The surface this binder covers is made of a short helix, the edges of several strands and a group of loops, where exposed aromatic and aliphatic side chains lie among acidic and polar ones. It belongs to an imm11 family protein from Paenibacillus.

The target sequence, possibly one domain of that protein: MVWELESNTEGFQTFQLVEFEESSIVFAEMFNGVELISDHKWNPVYVEVADEGMESDYPHFWGSSGVPIVSENAKIILEDVLGNEVEFLPIMLGEKIYYAIHIIKHLDAVDRTKTEFRQLPSGLIVGFKKLHFIQNVIENHNIFKVYLNNNLYGTSIFVSDVLKEIVIKHQLKGFKFKQFS

Our starting point, a helical minibinder of 93 residues: RIKKIQKLLVLLFKFLKGKIKKLKKKNIEFTDEIKNKLIEEARELMKKQGVSEEDIEIGMEFVDAFLSIYQEDPGVHLYKLWDDIFYAILDEL

Here is the predicted structure of the unmutated complex.
């Protein structure tokens, strides 16, 4: 079974880039690619608390919902199950290290015959009313993003039961797993 | 210009989230009448902030999308919804 991964924001901190207005769009676009970011020099990236709250193992990241930010503890626990489907890039909240996750697996996995897109009267398309995957495309993946009509749906993250169970087993804070059909 | 729109949509998000939180606390159903009232209040908020008519129009597109989706799915992740609508609007610009 596959879940949509979301950050739990109730009572938890949220983060943004220190230069949010200047950098957030470019940052999000960089993480929507399939090229390894680590093949190039990674300069320190600084974040700040946007909404105050408890420390999270997965604080929401403004402007980049499709780029998980995880605590150092969560990175250590999750890195083996995520394997080569992601890369982790260090980011800094002051002197405290977190990791931005670049999800490399982008799958043409949407079953268009069973999927209903959410299109507003204005013509905007904002996600799904119903989402169904082609099962053999998503099997054996633990974390991935999907294409919508040749464009990456960059703000949504999908994860396996294996990933969900590890998060629960280790009591990581700030994760939500949404059923989407 | 994009920086101004981004700031405006953050302002509108905080306003709408605050109103939704109050409605949930009072166990009030989110009806068409409440949606329309919030749309008008958001327009007045932008006018009070001195937002240009062009940018008010963009802000109203955000408010309508946000509230319409919330009405259909009250369990939607509000912060992710902000991102989804922001990037959808940005593609139109």
């Amino acid at each position: 079974m596959v879940w949509e991964l979301e950050s739990n924001t109730e009572g938890f901190q949220t983060f943004q880039l220190v230069e949010f207005e200047e950098s957030s769009i470019v940052f999000a676009e960089m993480f929507n690619g399939v090229e390894l970011i680590s093949d190039h020099k990674w300069n320190p990236v600084y974040v700040e608390v946007a909404d105050e709250g408890m420390e999270s193992d997965y604080p929401h990241f403004w402007g980049s919902s499709g780029v998980p930010i995880v605590s150092e503890n969560a990175k250590i626990i999750l890195e083996d199950v995520l394997g080569n489907e992601v890369e982790f890039l260090p980011i800094m909240l002051g002197e405290k290290i977190y990791y931005a996750i670049h999800i490399i697996k982008h799958l043409d996995a949407v079953d268009r015959t069973k999927t209903e897109f959410r299109q507003l009267p204005s013509g905007l398309i904002v996600g799904f009313k119903k989402l169904h995957f082609i099962q053999n495309v998503i099997e054996n993946h633990n974390i991935f993003k999907v294409y919508l009509n040749n464009n990456l749906y960059g703000t949504s993250i999908f994860v396996s039961d294996v990933l969900k169970e590890i998060v629960i087993k280790h009591q990581l804070k700030g994760f939500k797993f949404k059923q989407f059909s | 210009r994009i920086k101004k729109i981004q700031k405006l949509l953050v302002l509108l998000f905080k306003f709408l989230k605050g109103k939704i939180k109050k409605l949930k606390k009072k166990n009030i159903e989110f009806t068409d009448e409440i949606k329309n009232k919030l749309i008008e209040e958001a327009r007045e908020l932008m006018k009070k902030q001195g937002v240009s008519e062009e940018d008010i129009e963009i802000g109203m597109e955000f408010v309508d999308a946000f509230l319409s989706i919330y009405q259909e799915d009250p369990g939607v992740h509000l912060y992710k919804l902000w991102d989804d609508i922001f990037y959808a609007i940005l593609d139109e610009l």

Every structure and outcome here is computed, and none has been checked by experiment. Each variant is made from the template, the best design so far, and compared with it. Edited residues are always the binder's.

We begin with aspartate in place of both Glu61 and Glu72, glutamate in place of Asp83 and alanine in place of Tyr87. Glu61 touches target Leu124, Glu72 pairs with target Arg118 and Lys129, and the other two hydrogen-bond to the target's Gly63 loop. The combination is predicted to be tolerated, with no gain, so the template stands. Positions 61 and 87 lose contact, but Asp72 keeps one salt bridge and Glu83 still bonds to the loop, which may be enough.

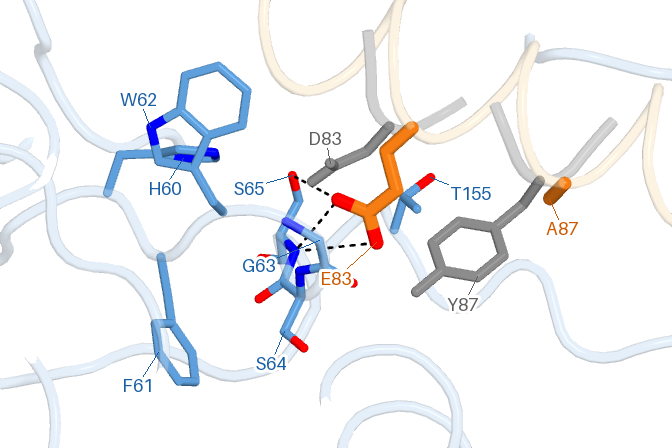
Glutamate in place of Asp83 and alanine in place of Tyr87 near target Gly63 to Ser65, with old side chains gray, new ones orange and target residues blue. Here and below, any dashes link polar atoms that lie close in one sampled model; the text follows the consensus of the predictions, so the two can differ.

Now take lysine in place of Glu72, proline in place of Tyr79, glycine in place of Phe86 and serine in place of Ala88. Tyr79 lies against target Thr9, Thr14, Asp51, His60 and Trp62, Phe86 meets target Ile25, and Ala88 grazes target Leu124. The calculation strongly disfavors this variant. Lys72 and Gly86 hold nothing, and Pro79 keeps only His60 and Trp62. Proline and glycine may also destabilize the binder's fourth helix.

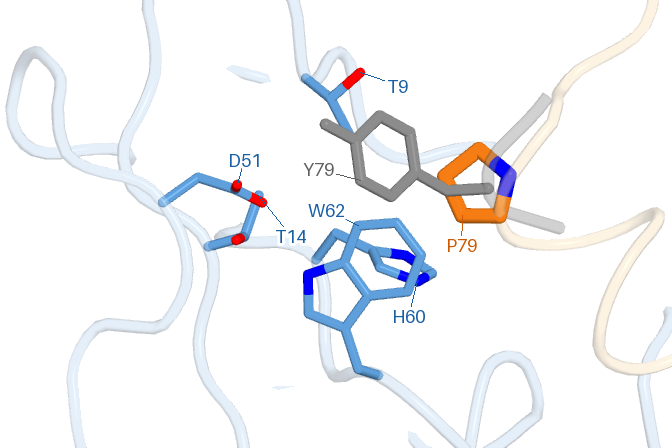
Proline in place of Tyr79, with target Thr9, Asp51, His60 and Trp62.

Next come tyrosine in place of Lys7, which pairs with target Glu21, and phenylalanine in place of Leu81, which skims target Val126. Binding is predicted to be much weaker. Phe81 packs against Val126, but Tyr7 finds no partner. The lost salt bridge or crowding by the new ring could be responsible.

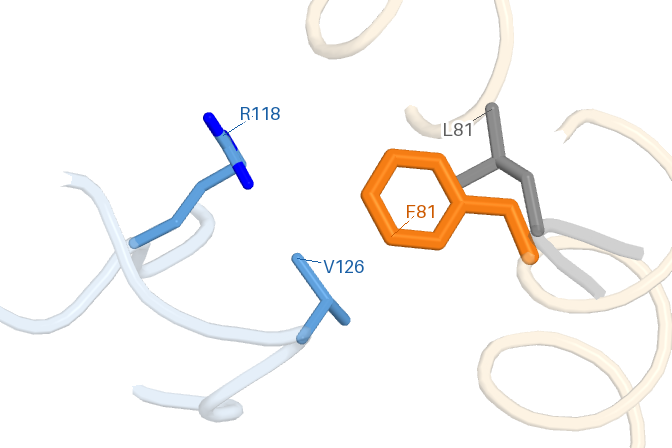
Phenylalanine in place of Leu81, beside target Arg118 and Val126.

Consider glutamate in place of Asp84, which hydrogen-bonds to target Tyr153 and Thr155, with arginine in place of Tyr87, which bonds to the backbone of target Gly63. The calculation sees no real difference, and the template stays. Both new side chains reproduce those bonds, the likely explanation.

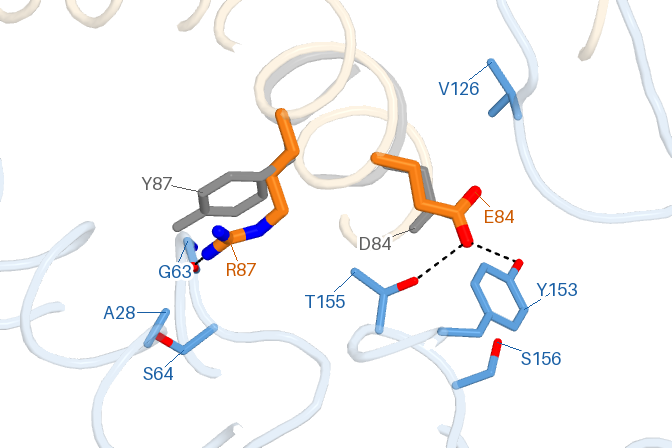
Glutamate in place of Asp84 and arginine in place of Tyr87, with target Gly63, Tyr153 and Thr155.

Another variant has leucine in place of both Ile2 and Ile69, lysine in place of Gln6 and glycine in place of Asp84. Ile2 brushes target Ile25, Gln6 meets target Phe20 and Ser24, and Ile69 rests on target Arg118, Leu120 and Val126. These edits are predicted to be very damaging. Leu69 keeps its partners and Lys6 finds target Gln16. Gly84 forfeits the bonds to Tyr153 and Thr155 and may loosen its helix, making it a plausible culprit.

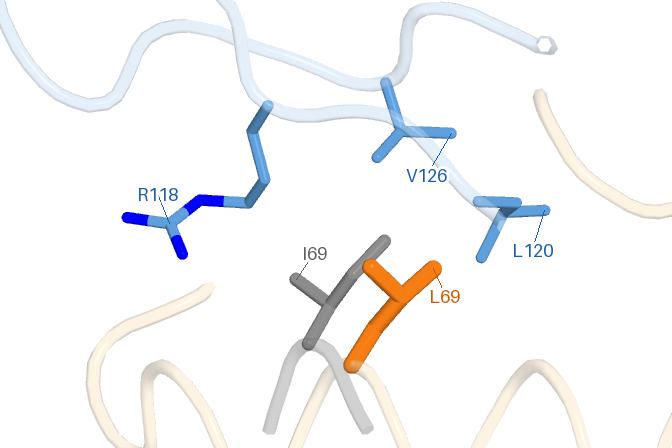
Leucine in place of Ile69, against target Arg118, Leu120 and Val126.

We turn to glutamate in place of Lys3, asparagine in place of both Gln6 and Asp73, and phenylalanine in place of Trp82. Lys3 pairs with target Glu22, Asp73 hardly reaches the target, and Trp82 touches target Phe20 and Trp62. Predicted binding is about the same, and nothing is adopted. Glu3 faces a like charge and Phe82 loses contact, while Asn6 keeps the bond to target Ser24. New contacts from binder Val10, Lys14 and Lys17 may compensate.

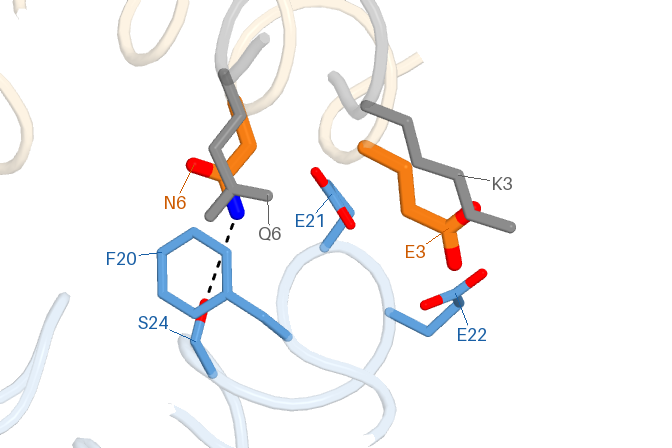
Asparagine in place of Gln6 and glutamate in place of Lys3, along target Phe20, Glu21, Glu22 and Ser24.

Then there is arginine in place of both Lys14 and Lys17, neither of which has a steady partner. This pair is favored by the calculation and becomes the template. Arg14 forms a salt bridge with target Asp51 and lies on target Trp62, while Arg17 stays free. Arginine's flat, charged tip probably suits a spot where an acid adjoins an aromatic ring.

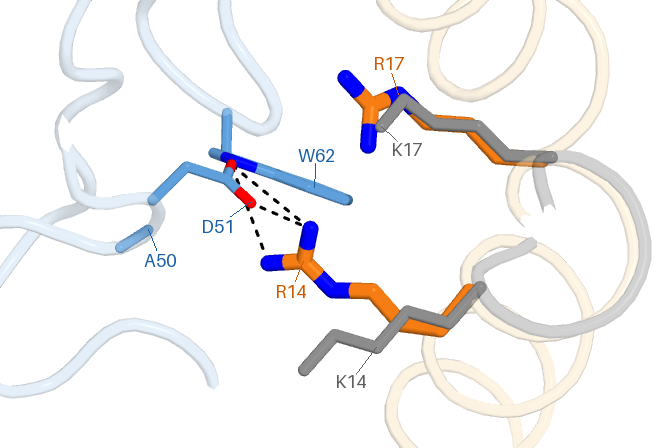
Arginine in place of Lys14 and Lys17, near target Asp51 and Trp62.

On this template we put phenylalanine in place of both His77 and Trp82, arginine in place of Ala88 and methionine in place of Ile89. His77 touches target Glu6 and bonds to target Ser7, Trp82 meets target Phe20 and Trp62, and the other two sit by target Leu124. The set is predicted to be merely tolerated and is not kept. Phe77 and Arg88 pack more widely, perhaps offsetting the lost hydrogen bond and the disengaged Phe82 and Met89.

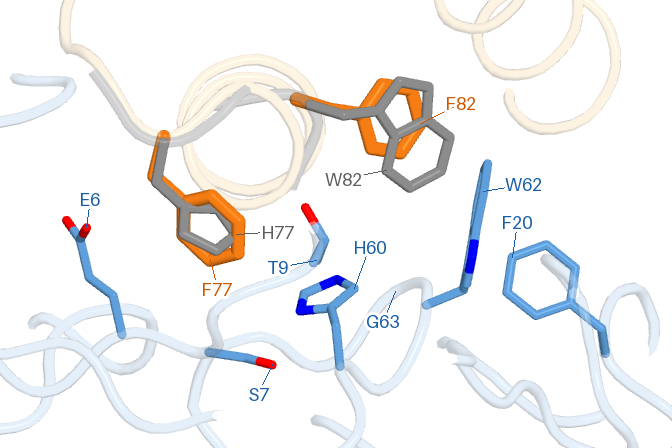
Phenylalanine in place of His77 and Trp82, with target Glu6, Ser7, Phe20 and Trp62.

Now for arginine in place of both Gln6 and Glu92, aspartate in place of Glu72 and glutamine in place of Lys80. Gln6 meets target Phe20 and Ser24, Glu92 target Leu124, and Glu72 target Arg118, while Lys80 bonds to target Tyr153 and Ser156. The variant is predicted to bind far more weakly. Only Gln80 gives up its partners, suggesting that this site, near target Glu4 and Glu6, wants a long cation.

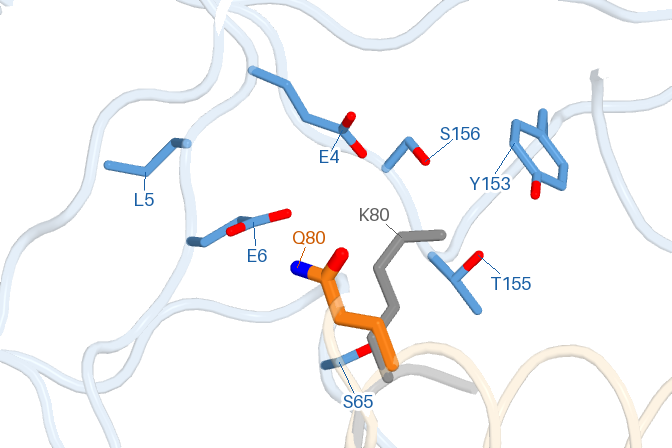
Glutamine in place of Lys80, among target Glu4, Glu6, Tyr153 and Ser156.

Next we have arginine in place of Ile2, phenylalanine in place of both Gln6 and Trp82, and threonine in place of Val10. Ile2 grazes target Ile25, Gln6 and Trp82 touch target Phe20, and Val10 and Trp82 touch target Trp62. The result is predicted to be advantageous, and all four edits enter the template. Arg2 pairs with target Glu29, Phe6 spreads over target Phe20, Glu21, Ser24, Ile25 and Gly63, Thr10 meets Phe20, and Phe82 has no steady contact. Binder Arg17 takes over the salt bridge to target Asp51. Fuller coverage of the target's helix probably helps, though no edit is isolated.

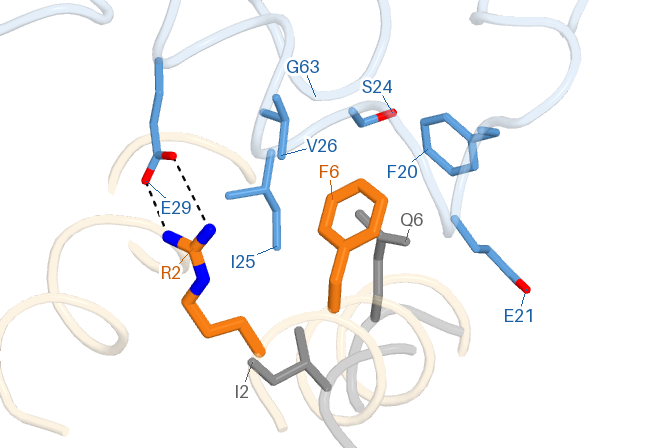
Phenylalanine in place of Gln6 and arginine in place of Ile2, with target Phe20, Ile25 and Glu29.

From there, take phenylalanine in place of Thr10, which touches target Phe20, and lysine in place of Tyr79, which now hydrogen-bonds to target Asp51. The calculation disfavors the pair. Phe10 adds contact with target Trp62 and Lys79 keeps the tyrosine's packing partners, but both Lys79 and binder Arg17 let go of Asp51, which may explain the decline.

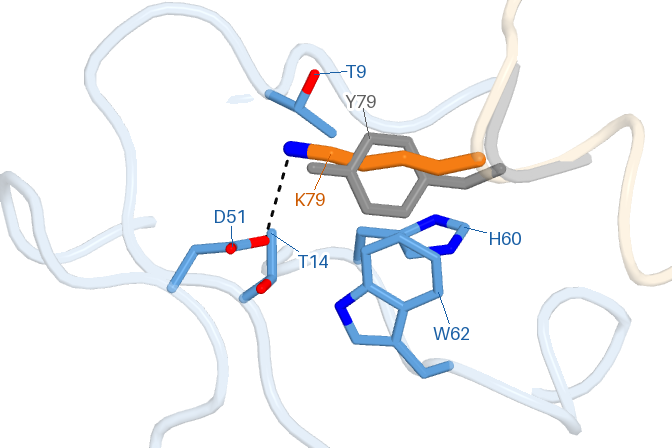
Lysine in place of Tyr79, beside target Asp51, His60 and Trp62.

Consider methionine in place of Phe13, which rests on target Trp62, and valine in place of Ile89, which rests on target Leu124. Weaker binding is predicted. Met13 still reaches Trp62, but Val89 scarcely meets Leu124. Losing an aromatic ring and shortening a side chain may both thin the packing.

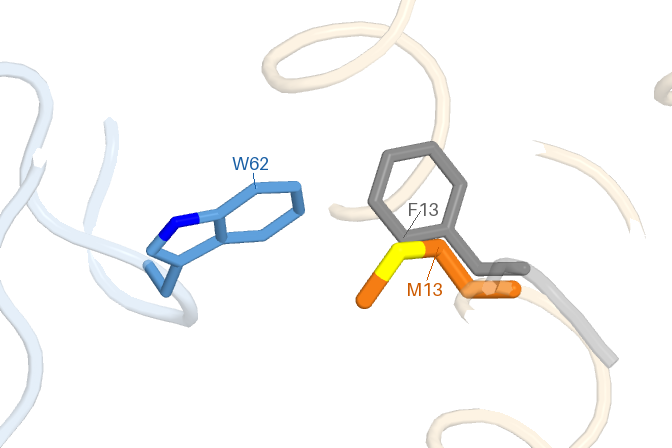
Methionine in place of Phe13, against target Trp62.

Another variant carries tryptophan in place of Phe6, glutamate in place of Thr10, tyrosine in place of Glu72 and leucine in place of Glu92. The first two cover target Phe20, Glu72 pairs with target Arg118 and Lys129, and Glu92 touches target Leu124. It is heavily disfavored by the calculation. Trp6 shifts toward target Trp62 and off Ile25, Glu10 leaves Phe20, and Tyr72 cannot form salt bridges. Any of these could contribute.

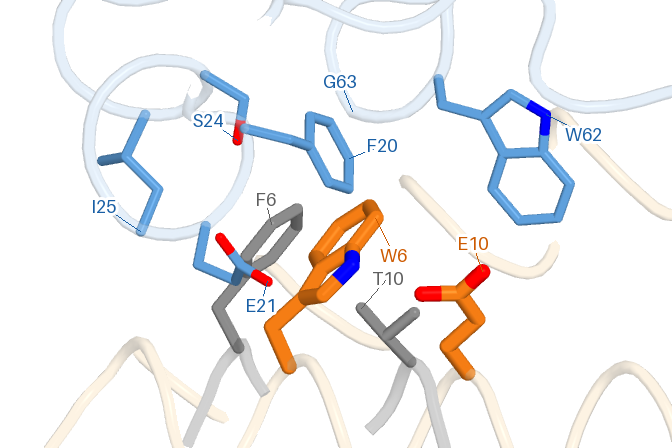
Tryptophan in place of Phe6 and glutamate in place of Thr10, near target Phe20, Ile25 and Trp62.

We move to glycine in place of Ala65, which skims target Leu120 and Leu124, and lysine in place of Asp83, which bonds to the backbone of target Gly63, Ser64 and Ser65. These edits are predicted to be damaging. Lys83 bonds to target Phe61 and Ser64 instead. The loop probably prefers a carboxylate that accepts its hydrogen bonds, although glycine may also weaken the binder's third helix.

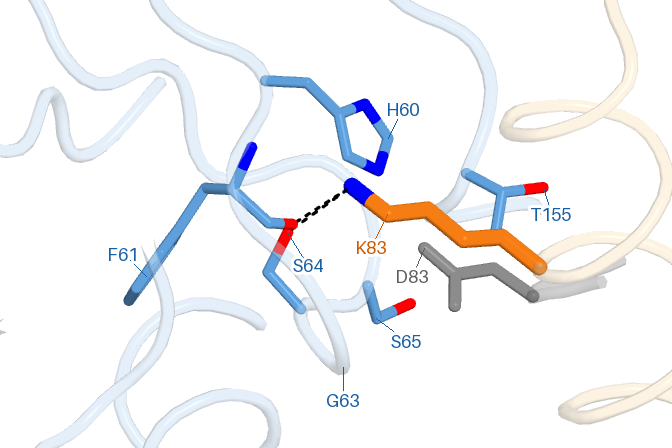
Lysine in place of Asp83, with target Phe61, Gly63, Ser64 and Ser65.

Now take methionine in place of Arg2, leucine in place of both Arg17 and Lys80, and alanine in place of Ile69. The three basic residues pair with target Glu29, Asp51 and Glu4 respectively, and Ile69 rests on target Arg118, Leu120 and Val126. Predicted binding falls sharply. All three salt bridges vanish and Ala69 barely reaches the target, so the cost is probably shared.

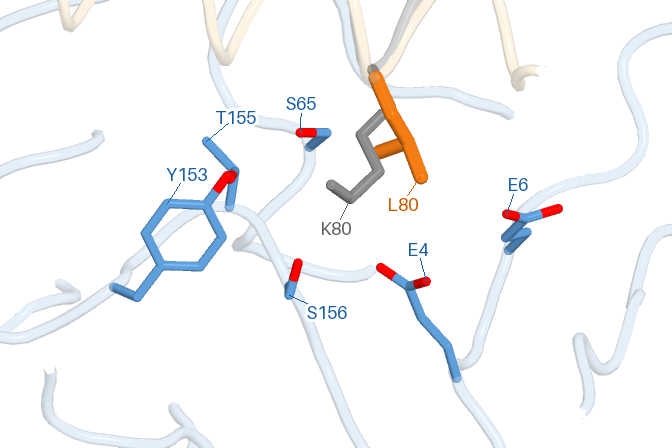
Leucine in place of Lys80, near target Glu4, Glu6 and Ser156.

The best design overall is therefore the template carrying Arg2, Phe6, Thr10, Arg14, Arg17 and Phe82: RRKKIFKLLTLLFRFLRGKIKKLKKKNIEFTDEIKNKLIEEARELMKKQGVSEEDIEIGMEFVDAFLSIYQEDPGVHLYKLFDDIFYAILDEL

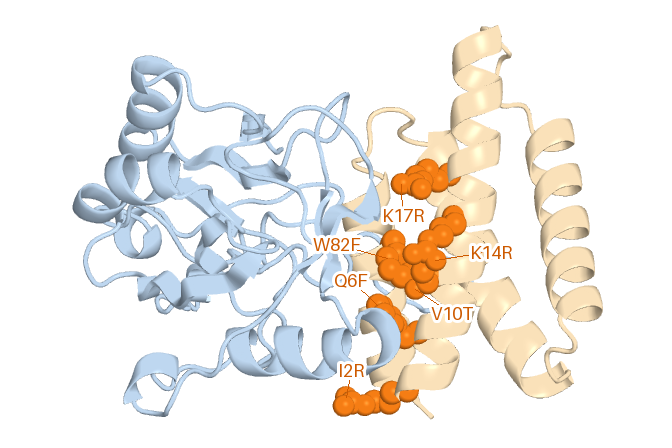
The whole final complex, with the target pale blue, the binder pale orange and side chains that differ from the start as orange spheres.

So what does this target want? With the caution that edits always came in groups, the predictions favor a first helix with phenylalanine at 6 over target Phe20 and Ile25, phenylalanine at 13 on target Trp62, and arginines at 2, 14 and 17 toward target Glu29, Trp62 and Asp51. The binder's fourth helix does best with Tyr79 near target Asp51, Lys80 near target Glu4, and acids at 83 and 84 for the target's Gly63 loop, Tyr153 and Thr155. An acid at 72 suits target Arg118, and sizeable aliphatic side chains at 69 and 89 suit target Leu120, Val126 and Leu124. Binder positions 82 and 87 appear forgiving. The calculations argue against glycine or proline in these helices, removing the charge at 80, and giving up the acid at 72, 83 or 84.